Our target was a phosphoesterase from Thermoprotei.

Target sequence: MITYTVNWRALLVGIVSDSHDNLKVVEKAVPMLRRSGIDLLIHLGDIISPFTLLKFLQIECRVLILIGNNDGDLLSLREVAHKAGATLRHYSHVVEVDGFKVLLMHGQGSAEQTLEIVNSLARSQSFDVVMYGHTHKIDIRTVGKCLVINPGELCGYLTGNSTLALFDTSTKKVEIISIE

Starting binder: MSPEKQLELHLVALATMSDPDKEKYFGQMSDFLYKNLKKQIDSEELKKLLSDSLEENRDSYSDDQIEFIEDLIAKA

In silico complex, binder last:
């Protein structure tokens, strides 16, 4: 009897955070994400305006947005997301993506406080993946079974590097992409 | 996404944004509309979307925004 291992279907997830209305970078990132064939875009917060959301919607994939600490135009973000069929959630949310239990959070307080929360959540082994933003710093590592992902800042204002992440659920691998 | 749906979403954003952002965003929306107006959206659908937005949201638009939208309707 030949037994075939069931392969996870590839679900390519685009992960962005802290775009802070840098429209020049967003306009470069959108066609790249579209060409990559992502099935889901996750924005981990601090998108800022609905105009940036409108740009991401041109990728034509499922879109999930977390509200971050600088997202002040909540009514407009909510109305645009609702009309477009995108999902908007506050600060943290748990989803299942291709069988992975994923905790999404923006972060809060200092970068150090955010990292303490993320490390505690990862050490708990309650999640297969923890995705977070807020610190503007890339963080890709494994804690037990838990893959920790911070895509860095898309805006590039704090680090000088505009980055996003691609997460391949079939391999559980993460690629960081720099936007020039 | 169709140009009509893109316009609809842009009008939702414009009508619901805070006042300072409306002025910033309007310039960007104007560029989008001029690039797409005559080539991609059916004339009657464009008139309908713009007219519906004015009817529902006139109090949310500035005078300059109303004038721009009315000019687009007249040119459609």
């Amino acid at each position: 009897m030949i037994t075939y291992t069931v392969n996870w279907r590839a679900l390519l997830v685009g992960i962005v955070s802290d775009s802070h209305d840098n429209l020049k970078v967003v306009e470069k990132a959108v066609p790249m994400l579209r060409r990559s064939g992502i099935d889901l875009l996750i924005h981990l917060g601090d998108i800022i305006s609905p105009f940036t959301l409108l740009k991401f919607l041109q990728i034509e994939c499922r879109v999930l947005i977390l509200i971050g600490n600088n997202d002040g135009d909540l009514l407009s973000l909510r109305e645009v997301a609702h009309k477009a069929g995108a999902t908007l959630r506050h600060y943290s949310h748990v989803v299942e993506v291709d069988g992975f239990k994923v905790l999404l959070m923006h972060g809060q307080g200092s970068a150090e406080q955010t990292l303490e929360i993320v490390n505690s959540l990862a050490r708990s082994q309650s999640f297969d993946v923890v995705m977070y933003g807020h610190t503007h710093k890339i963080d890709i590592r494994t804690v037990g079974k838990c893959l920790v992902i911070n895509p860095g800042e898309l805006c590039g204002y704090l680090t000088g590097n505009s980055t996003l992440a691609l997460f391949d659920t079939s391999t559980k691998k993460v690629e960081i992409i720099s936007i020039e | 996404m169709s140009p009509e749906k893109q316009l609809e979403l842009h009008l939702v954003a414009l009508a619901t944004m805070s006042d300072p952002d409306k002025e910033k965003y309007f310039g960007q929306m104007s560029d989008f509309l001029y690039k797409n107006l005559k080539k991609q959206i059916d004339s009657e659908e464009l008139k309908k979307l713009l007219s519906d937005s004015l009817e529902e949201n006139r109090d949310s638009y500035s005078d300059d925004q109303i004038e721009f939208i009315e000019d687009l309707i007249a040119k459609a």

Every structure and every effect on binding described here was computed from models, not measured at the bench, so hear each one as a prediction.

## T16M with K24R

The starting binder was our first working design. T16M replaced a helix 1 threonine that hydrogen-bonded to target Ser76 and packed against Ser76 and Glu79. K24R changed a helix 2 lysine with no steady target contact.

This mutant was predicted to diminish binding greatly, so the starting binder remained the working design. The model gave no trustworthy placement, and so no new contacts to read. Methionine cannot replace threonine's hydrogen bond, which may have contributed.

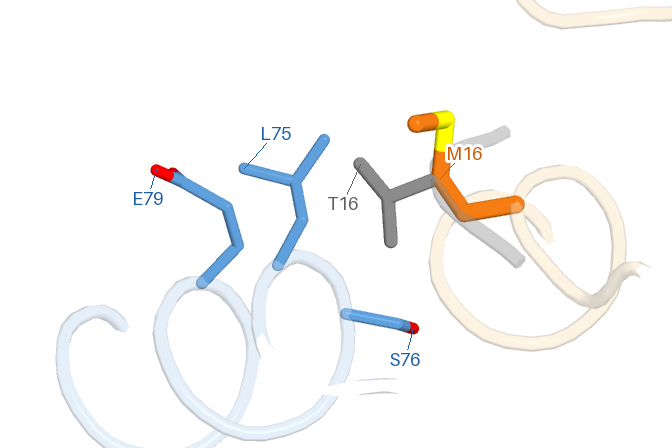
T16M, with the old side chain in gray, the new one in orange and target Leu75, Ser76 and Glu79 in blue, laid onto the earlier pose. Dashes in these pictures mark polar contacts in a single prediction; the description keeps to bonds found in a majority of the models.

## L9F with T16I

Here L9F enlarged a helix 1 leucine that packed on target Lys83 and Ala84. T16I replaced the same threonine as before, again removing its hydroxyl.

The pair ranked far lower than the working design, which stayed unchanged. Once more the binder could not be placed with confidence. Loss of the polar contact to Ser76 is a plausible factor, but the larger ring at position 9 could equally have mattered.

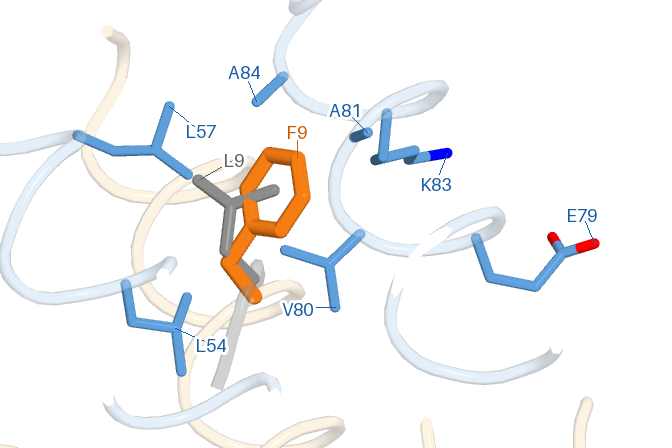
L9F laid onto the earlier pose, near target Leu54, Leu57, Glu79, Val80, Ala81, Lys83 and Ala84.

## G27P with K47R

G27P sat in helix 2 and K47R in helix 3. Neither original residue had a steady contact with the target.

This mutant was a better predicted binder, and both mutations were carried forward. Pro27 and Arg47 still touched nothing on the target. Elsewhere, the binder's Ser18 side chain now hydrogen-bonded to Asp73, Tyr25 hydrogen-bonded to Asp21, and Met29 packed on Phe51. Ala13 lost its packing on Pro50 and its backbone hydrogen bond to Ser76. The contacts do not show how the two mutations produced these changes.

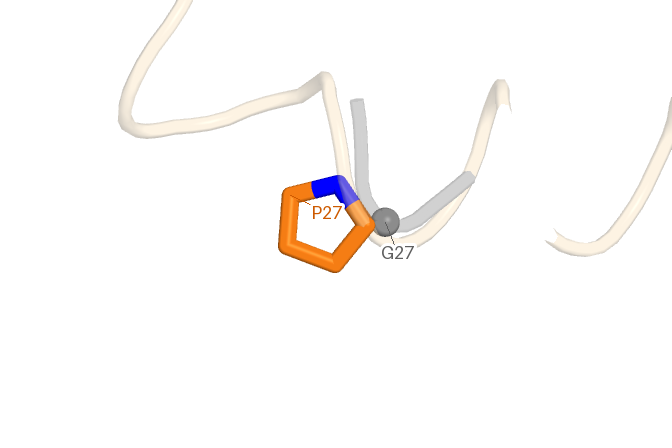
G27P in helix 2, where no target residue is close enough to be drawn.

## M1E with A13M

Met1, in the binder's opening loop, packed on target Leu57 and Glu60, and its backbone hydrogen-bonded to Glu60. M1E made that side chain acidic. A13M enlarged a small helix 1 residue lying lightly against Pro50, Leu54, Ser76 and Val80.

The combination was predicted to be severely damaging, and neither mutation was kept. No reliable pose emerged. A negative charge beside Glu60 would be expected to repel, though the added bulk at position 13 may also have contributed.

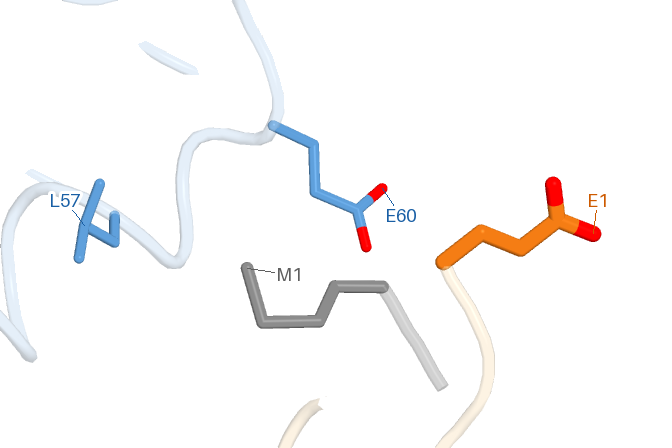
M1E laid onto the earlier pose, beside target Leu57 and Glu60.

## A13L with S18A

A13L again enlarged Ala13, this time to leucine. S18A shortened a loop serine that hydrogen-bonded to target Asp73 through both its backbone and its side chain.

By the score, this mutant was far inferior, and the working design stood. Its placement was too uncertain to interpret. Alanine cannot make the serine side chain's hydrogen bond, while leucine needs more room than alanine; either change could have hurt.

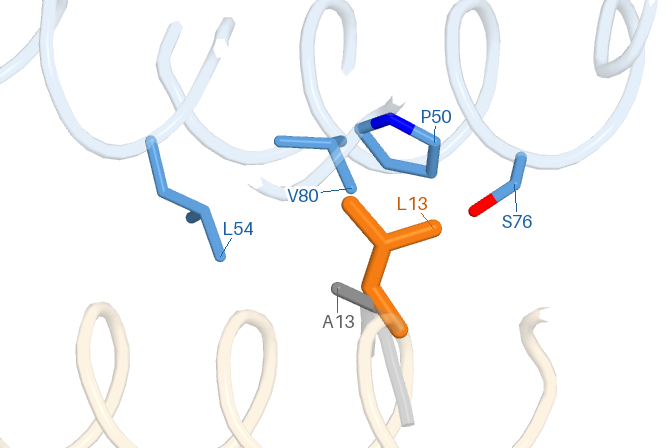
A13L laid onto the earlier pose, with target Pro50, Leu54, Ser76 and Val80.

## E8D with L9M

In helix 1, Glu8 packed on target Lys83 and formed a salt bridge with it. E8D kept the charge on a shorter side chain. L9M replaced the neighboring leucine, which packed on Lys83 and Ala84.

Predicted binding fell sharply, and both mutations were dropped. Yet Asp8 kept its salt bridge, and Met9 reached Leu54 and Leu57 as well as Lys83 and Ala84. Ala13 regained packing on Pro50, but Met1 lost its packing on Leu57 and Glu60, and Val12 lost Val80. Those losses may have outweighed the local gains.

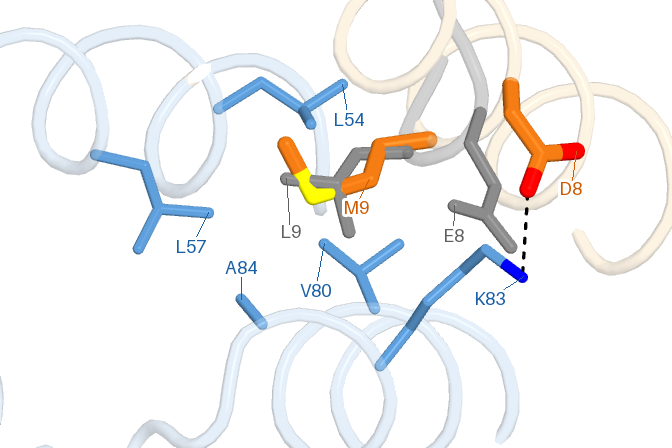
L9M and E8D near target Leu54, Leu57, Val80, Lys83 and Ala84.

## D21S with I41M

The binder's Asp21, in helix 2, sat close to target Asp73, two negative charges together. D21S made this position neutral but still polar. I41M changed a loop residue with no steady target contact.

The mutant ranked far higher and became the working design, with both mutations. Ser21 hydrogen-bonded to Asp73, while Met41 remained without a steady contact. Ala13 regained its backbone hydrogen bond to Ser76, Thr16 packed on Leu75 and Phe32 packed on Phe51; Met1 lost its packing on Glu60. Replacing repulsion with a hydrogen bond is the likeliest reason for the gain.

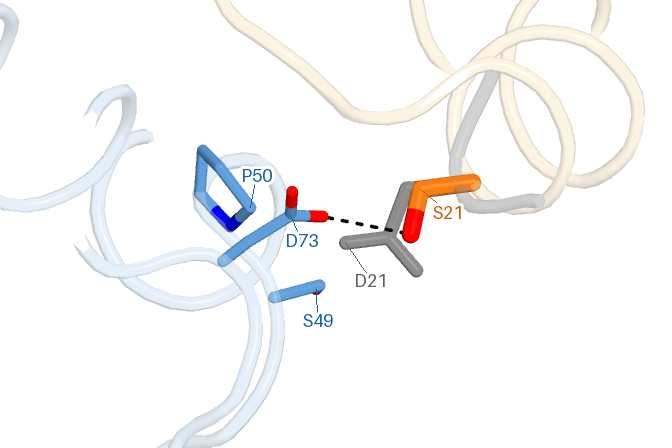
D21S facing target Asp73, with Ser49 and Pro50 nearby.

## K5T with E8P

Two charged helix 1 residues changed here. Lys5 used its side chain to hydrogen-bond to the backbone of target Lys83, and Glu8 held its salt bridge to that same lysine.

The double mutant was a much poorer predicted binder, so the working design kept Lys5 and Glu8. Thr5 had no steady contact, and Pro8 only brushed Lys83. Thr16 also lost its packing on Leu75, and Asn36 lost a hydrogen bond to Gln58. Losing the negative charge opposite Lys83 probably contributed.

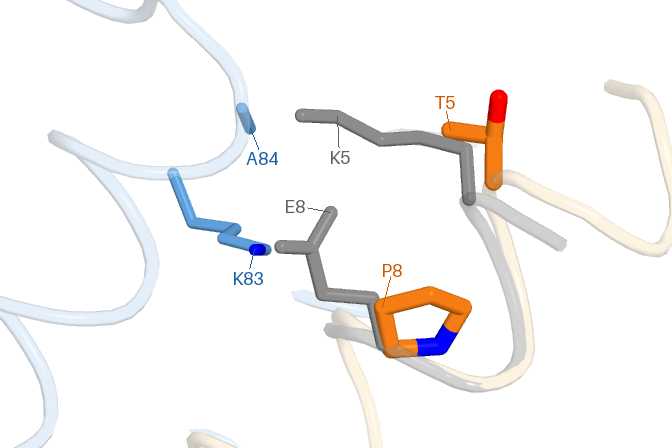
E8P and K5T beside target Lys83 and Ala84.

## K5P with Y25G

K5P altered the same lysine again. Y25G removed a whole aromatic side chain from helix 2: Tyr25 hydrogen-bonded to target Asp21 and packed on Leu23, Ser49 and Phe51.

This was predicted to be very damaging, and nothing was carried forward. The model offered no dependable pose. Glycine has no side chain with which to replace the tyrosine's packing, a likely part of the problem.

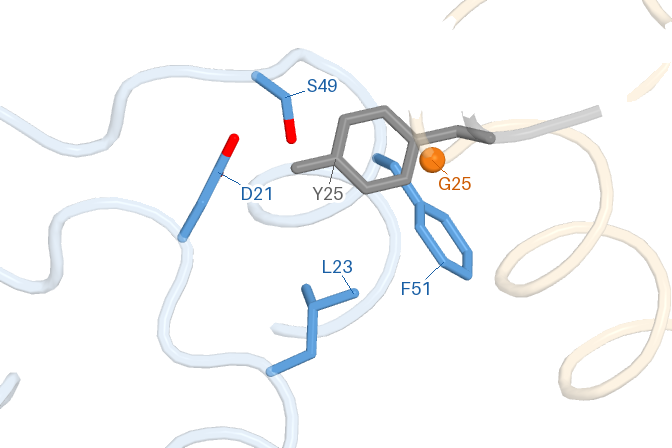
Y25G laid onto the earlier pose, near target Asp21, Leu23, Ser49 and Phe51.

## L9Y with F32L

L9Y placed a larger, polar aromatic where Leu9 packed on target Lys83 and Ala84. F32L removed an aromatic ring from helix 2, where Phe32 packed on Phe51, Lys55 and Gln58.

The score put this mutant far below the working design, which was retained. Again, no confident arrangement was found. Tyrosine's extra size and the lost ring at position 32 are both reasonable suspects.

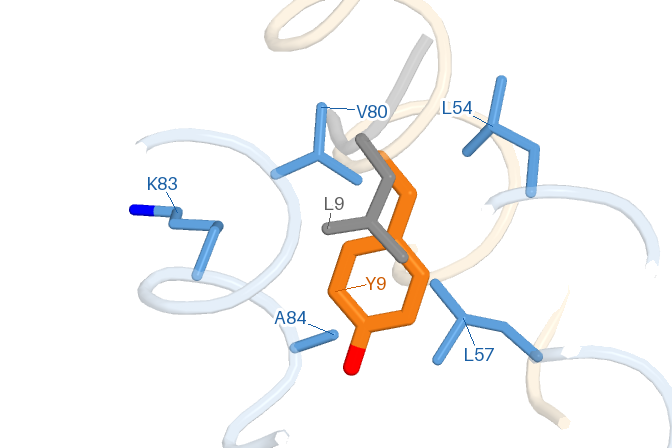
L9Y near target Leu54, Leu57, Val80, Lys83 and Ala84.

## Y25F with K75R

Y25F removed only the hydroxyl of Tyr25, keeping its ring. K75R, in helix 4, changed a residue with no steady target contact.

The mutant was predicted to be tolerated, ranking about level with the working design, but it was not adopted. Phe25 lost the hydrogen bond to target Asp21 and kept its packing on Leu23, Ser49 and Phe51; Arg75 gained no steady contact. The preserved aromatic packing may explain the small effect.

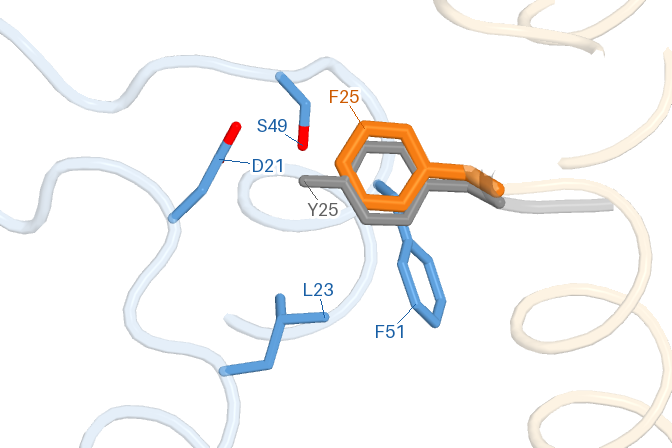
Y25F among target Asp21, Leu23, Ser49 and Phe51.

## S21A with Q28L

S21A removed the hydroxyl that hydrogen-bonded to target Asp73. Q28L replaced a helix 2 glutamine, which packed on Phe51, with a nonpolar leucine.

Together they were predicted to diminish binding greatly, and the working design was unchanged. The binder shifted: Ala21 lay only loosely near Glu116, and Leu28 packed on Gln113. Tyr25 lost Leu23, and Asn36 lost its hydrogen bond to Gln58. Alanine's inability to hydrogen-bond to Asp73 through its side chain may have helped to loosen the original placement.

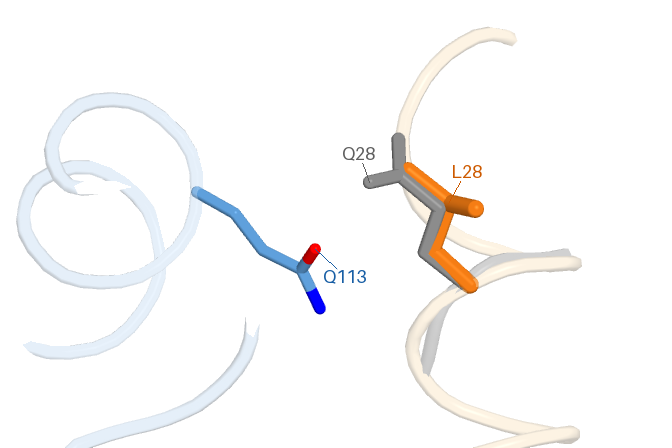
Q28L near target Gln113, with the old binder laid onto the new pose.

## H10F with D19P

In the working design, His10 on helix 1 packed on target Leu54. H10F exchanged it for a larger, nonpolar aromatic. D19P changed a helix 2 residue without a steady target contact.

This mutant was predicted to boost binding, and both mutations joined the working design. Phe10 packed on Phe51 as well as Leu54, while Pro19 still made no steady contact. The broader nonpolar packing probably helped, although D19P's share is unknown.

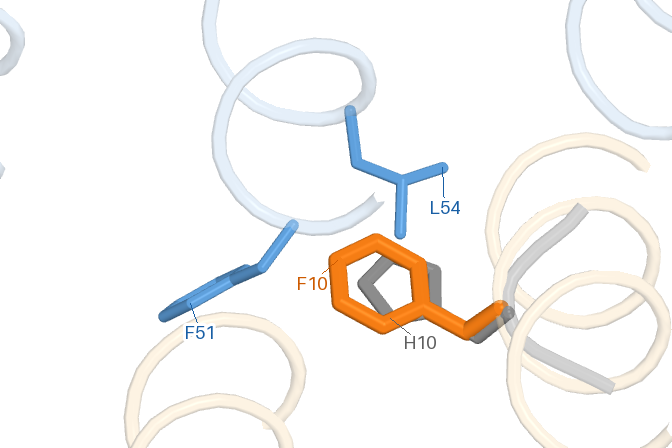
H10F against target Phe51 and Leu54.

## F10Y with M17N

F10Y added a hydroxyl to the new phenylalanine, which packed on target Phe51 and Leu54. M17N replaced a nonpolar loop residue packed on Pro50 with a polar one.

The pair proved far inferior by the score, so Phe10 and Met17 stayed. Tyr10 kept only Leu54, and Asn17 packed on Phe51. Ala13 gained Pro50, but Met1 lost Leu57, Glu8 lost its packing on Lys83, and Ser21 lost its hydrogen bond to Asp73. Added polarity at a greasy surface is a likely contributor.

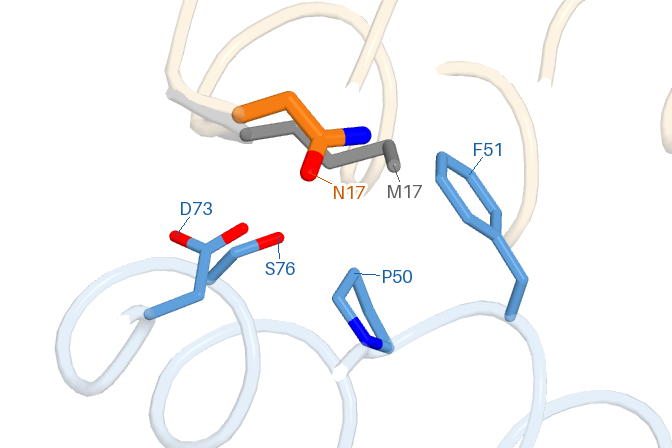
M17N near target Pro50, Phe51, Asp73 and Ser76.

## M29F with F32Y

Both residues lay on helix 2. Met29 packed on target Phe51; Phe32 packed on Phe51, Lys55 and Gln58. M29F introduced a ring, and F32Y added a hydroxyl.

This mutant was a poorer predicted binder, and neither mutation was kept. Phe29 packed on Phe51 and Leu54, and Tyr32 held all its predecessor's contacts, but Phe10 lost Phe51. The bulkier Phe29 may have competed with Phe10 for that surface.

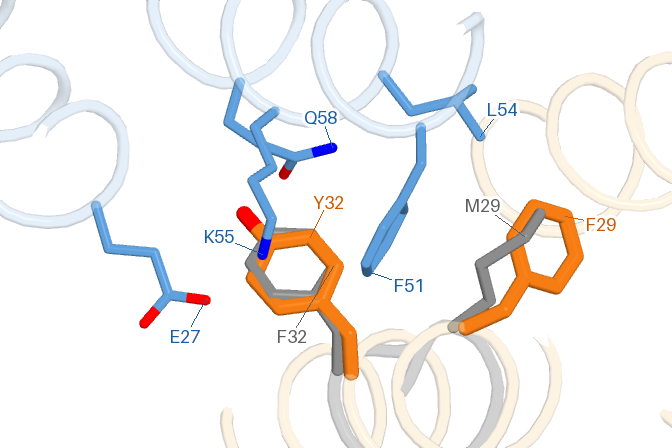
F32Y and M29F around target Glu27, Phe51, Leu54, Lys55 and Gln58.

## The design we ended with

The best design overall was the working design carrying G27P, K47R, D21S, I41M, H10F and D19P. It ranked far above the starting binder, with a confidently predicted interface.

Final binder: MSPEKQLELFLVALATMSPPSKEKYFPQMSDFLYKNLKKQMDSEELRKLLSDSLEENRDSYSDDQIEFIEDLIAKA

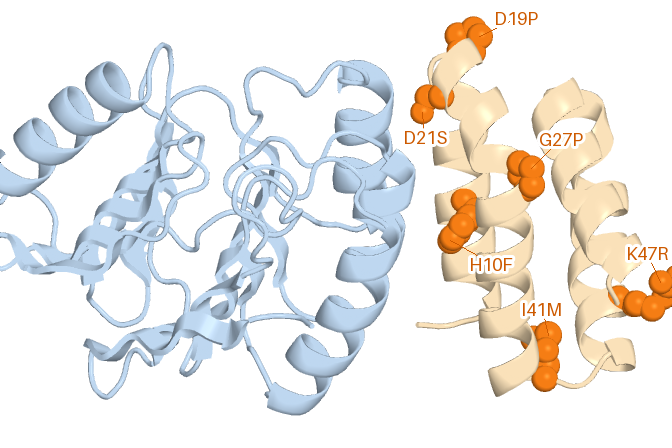
The whole final complex, target in pale blue and binder in pale orange, with side chains that differ from the start shown as orange spheres.

## What this target wants from a binder

The predictions favor a nonpolar patch against target Phe51 and Leu54. Phenylalanine suited position 10 better than histidine, though D19P came with it. At position 25, keep an aromatic ring; the hydroxyl seemed less important. Phe32 and Met29 also belong to this patch, but their replacements were only tested in pairs.

Near Asp73, favor small, neutral, hydrogen-bonding residues, such as serine at 18 and 21, and avoid a negative charge at 21. Near Lys83, keep Lys5 and the acidic Glu8; even aspartate at 8 came with a poor result, alongside L9M. Leu9 is best left alone: phenylalanine, methionine and tyrosine all appeared in losing pairs.

Keep Thr16 by Ser76 and Glu79, since both nonpolar replacements coincided with large predicted losses. Keep position 13 small and Met1 nonpolar, with the caution that those mutations also came in pairs. Finally, contacts are not the whole story: G27P and K47R touched nothing on the target, yet together they were predicted to be advantageous.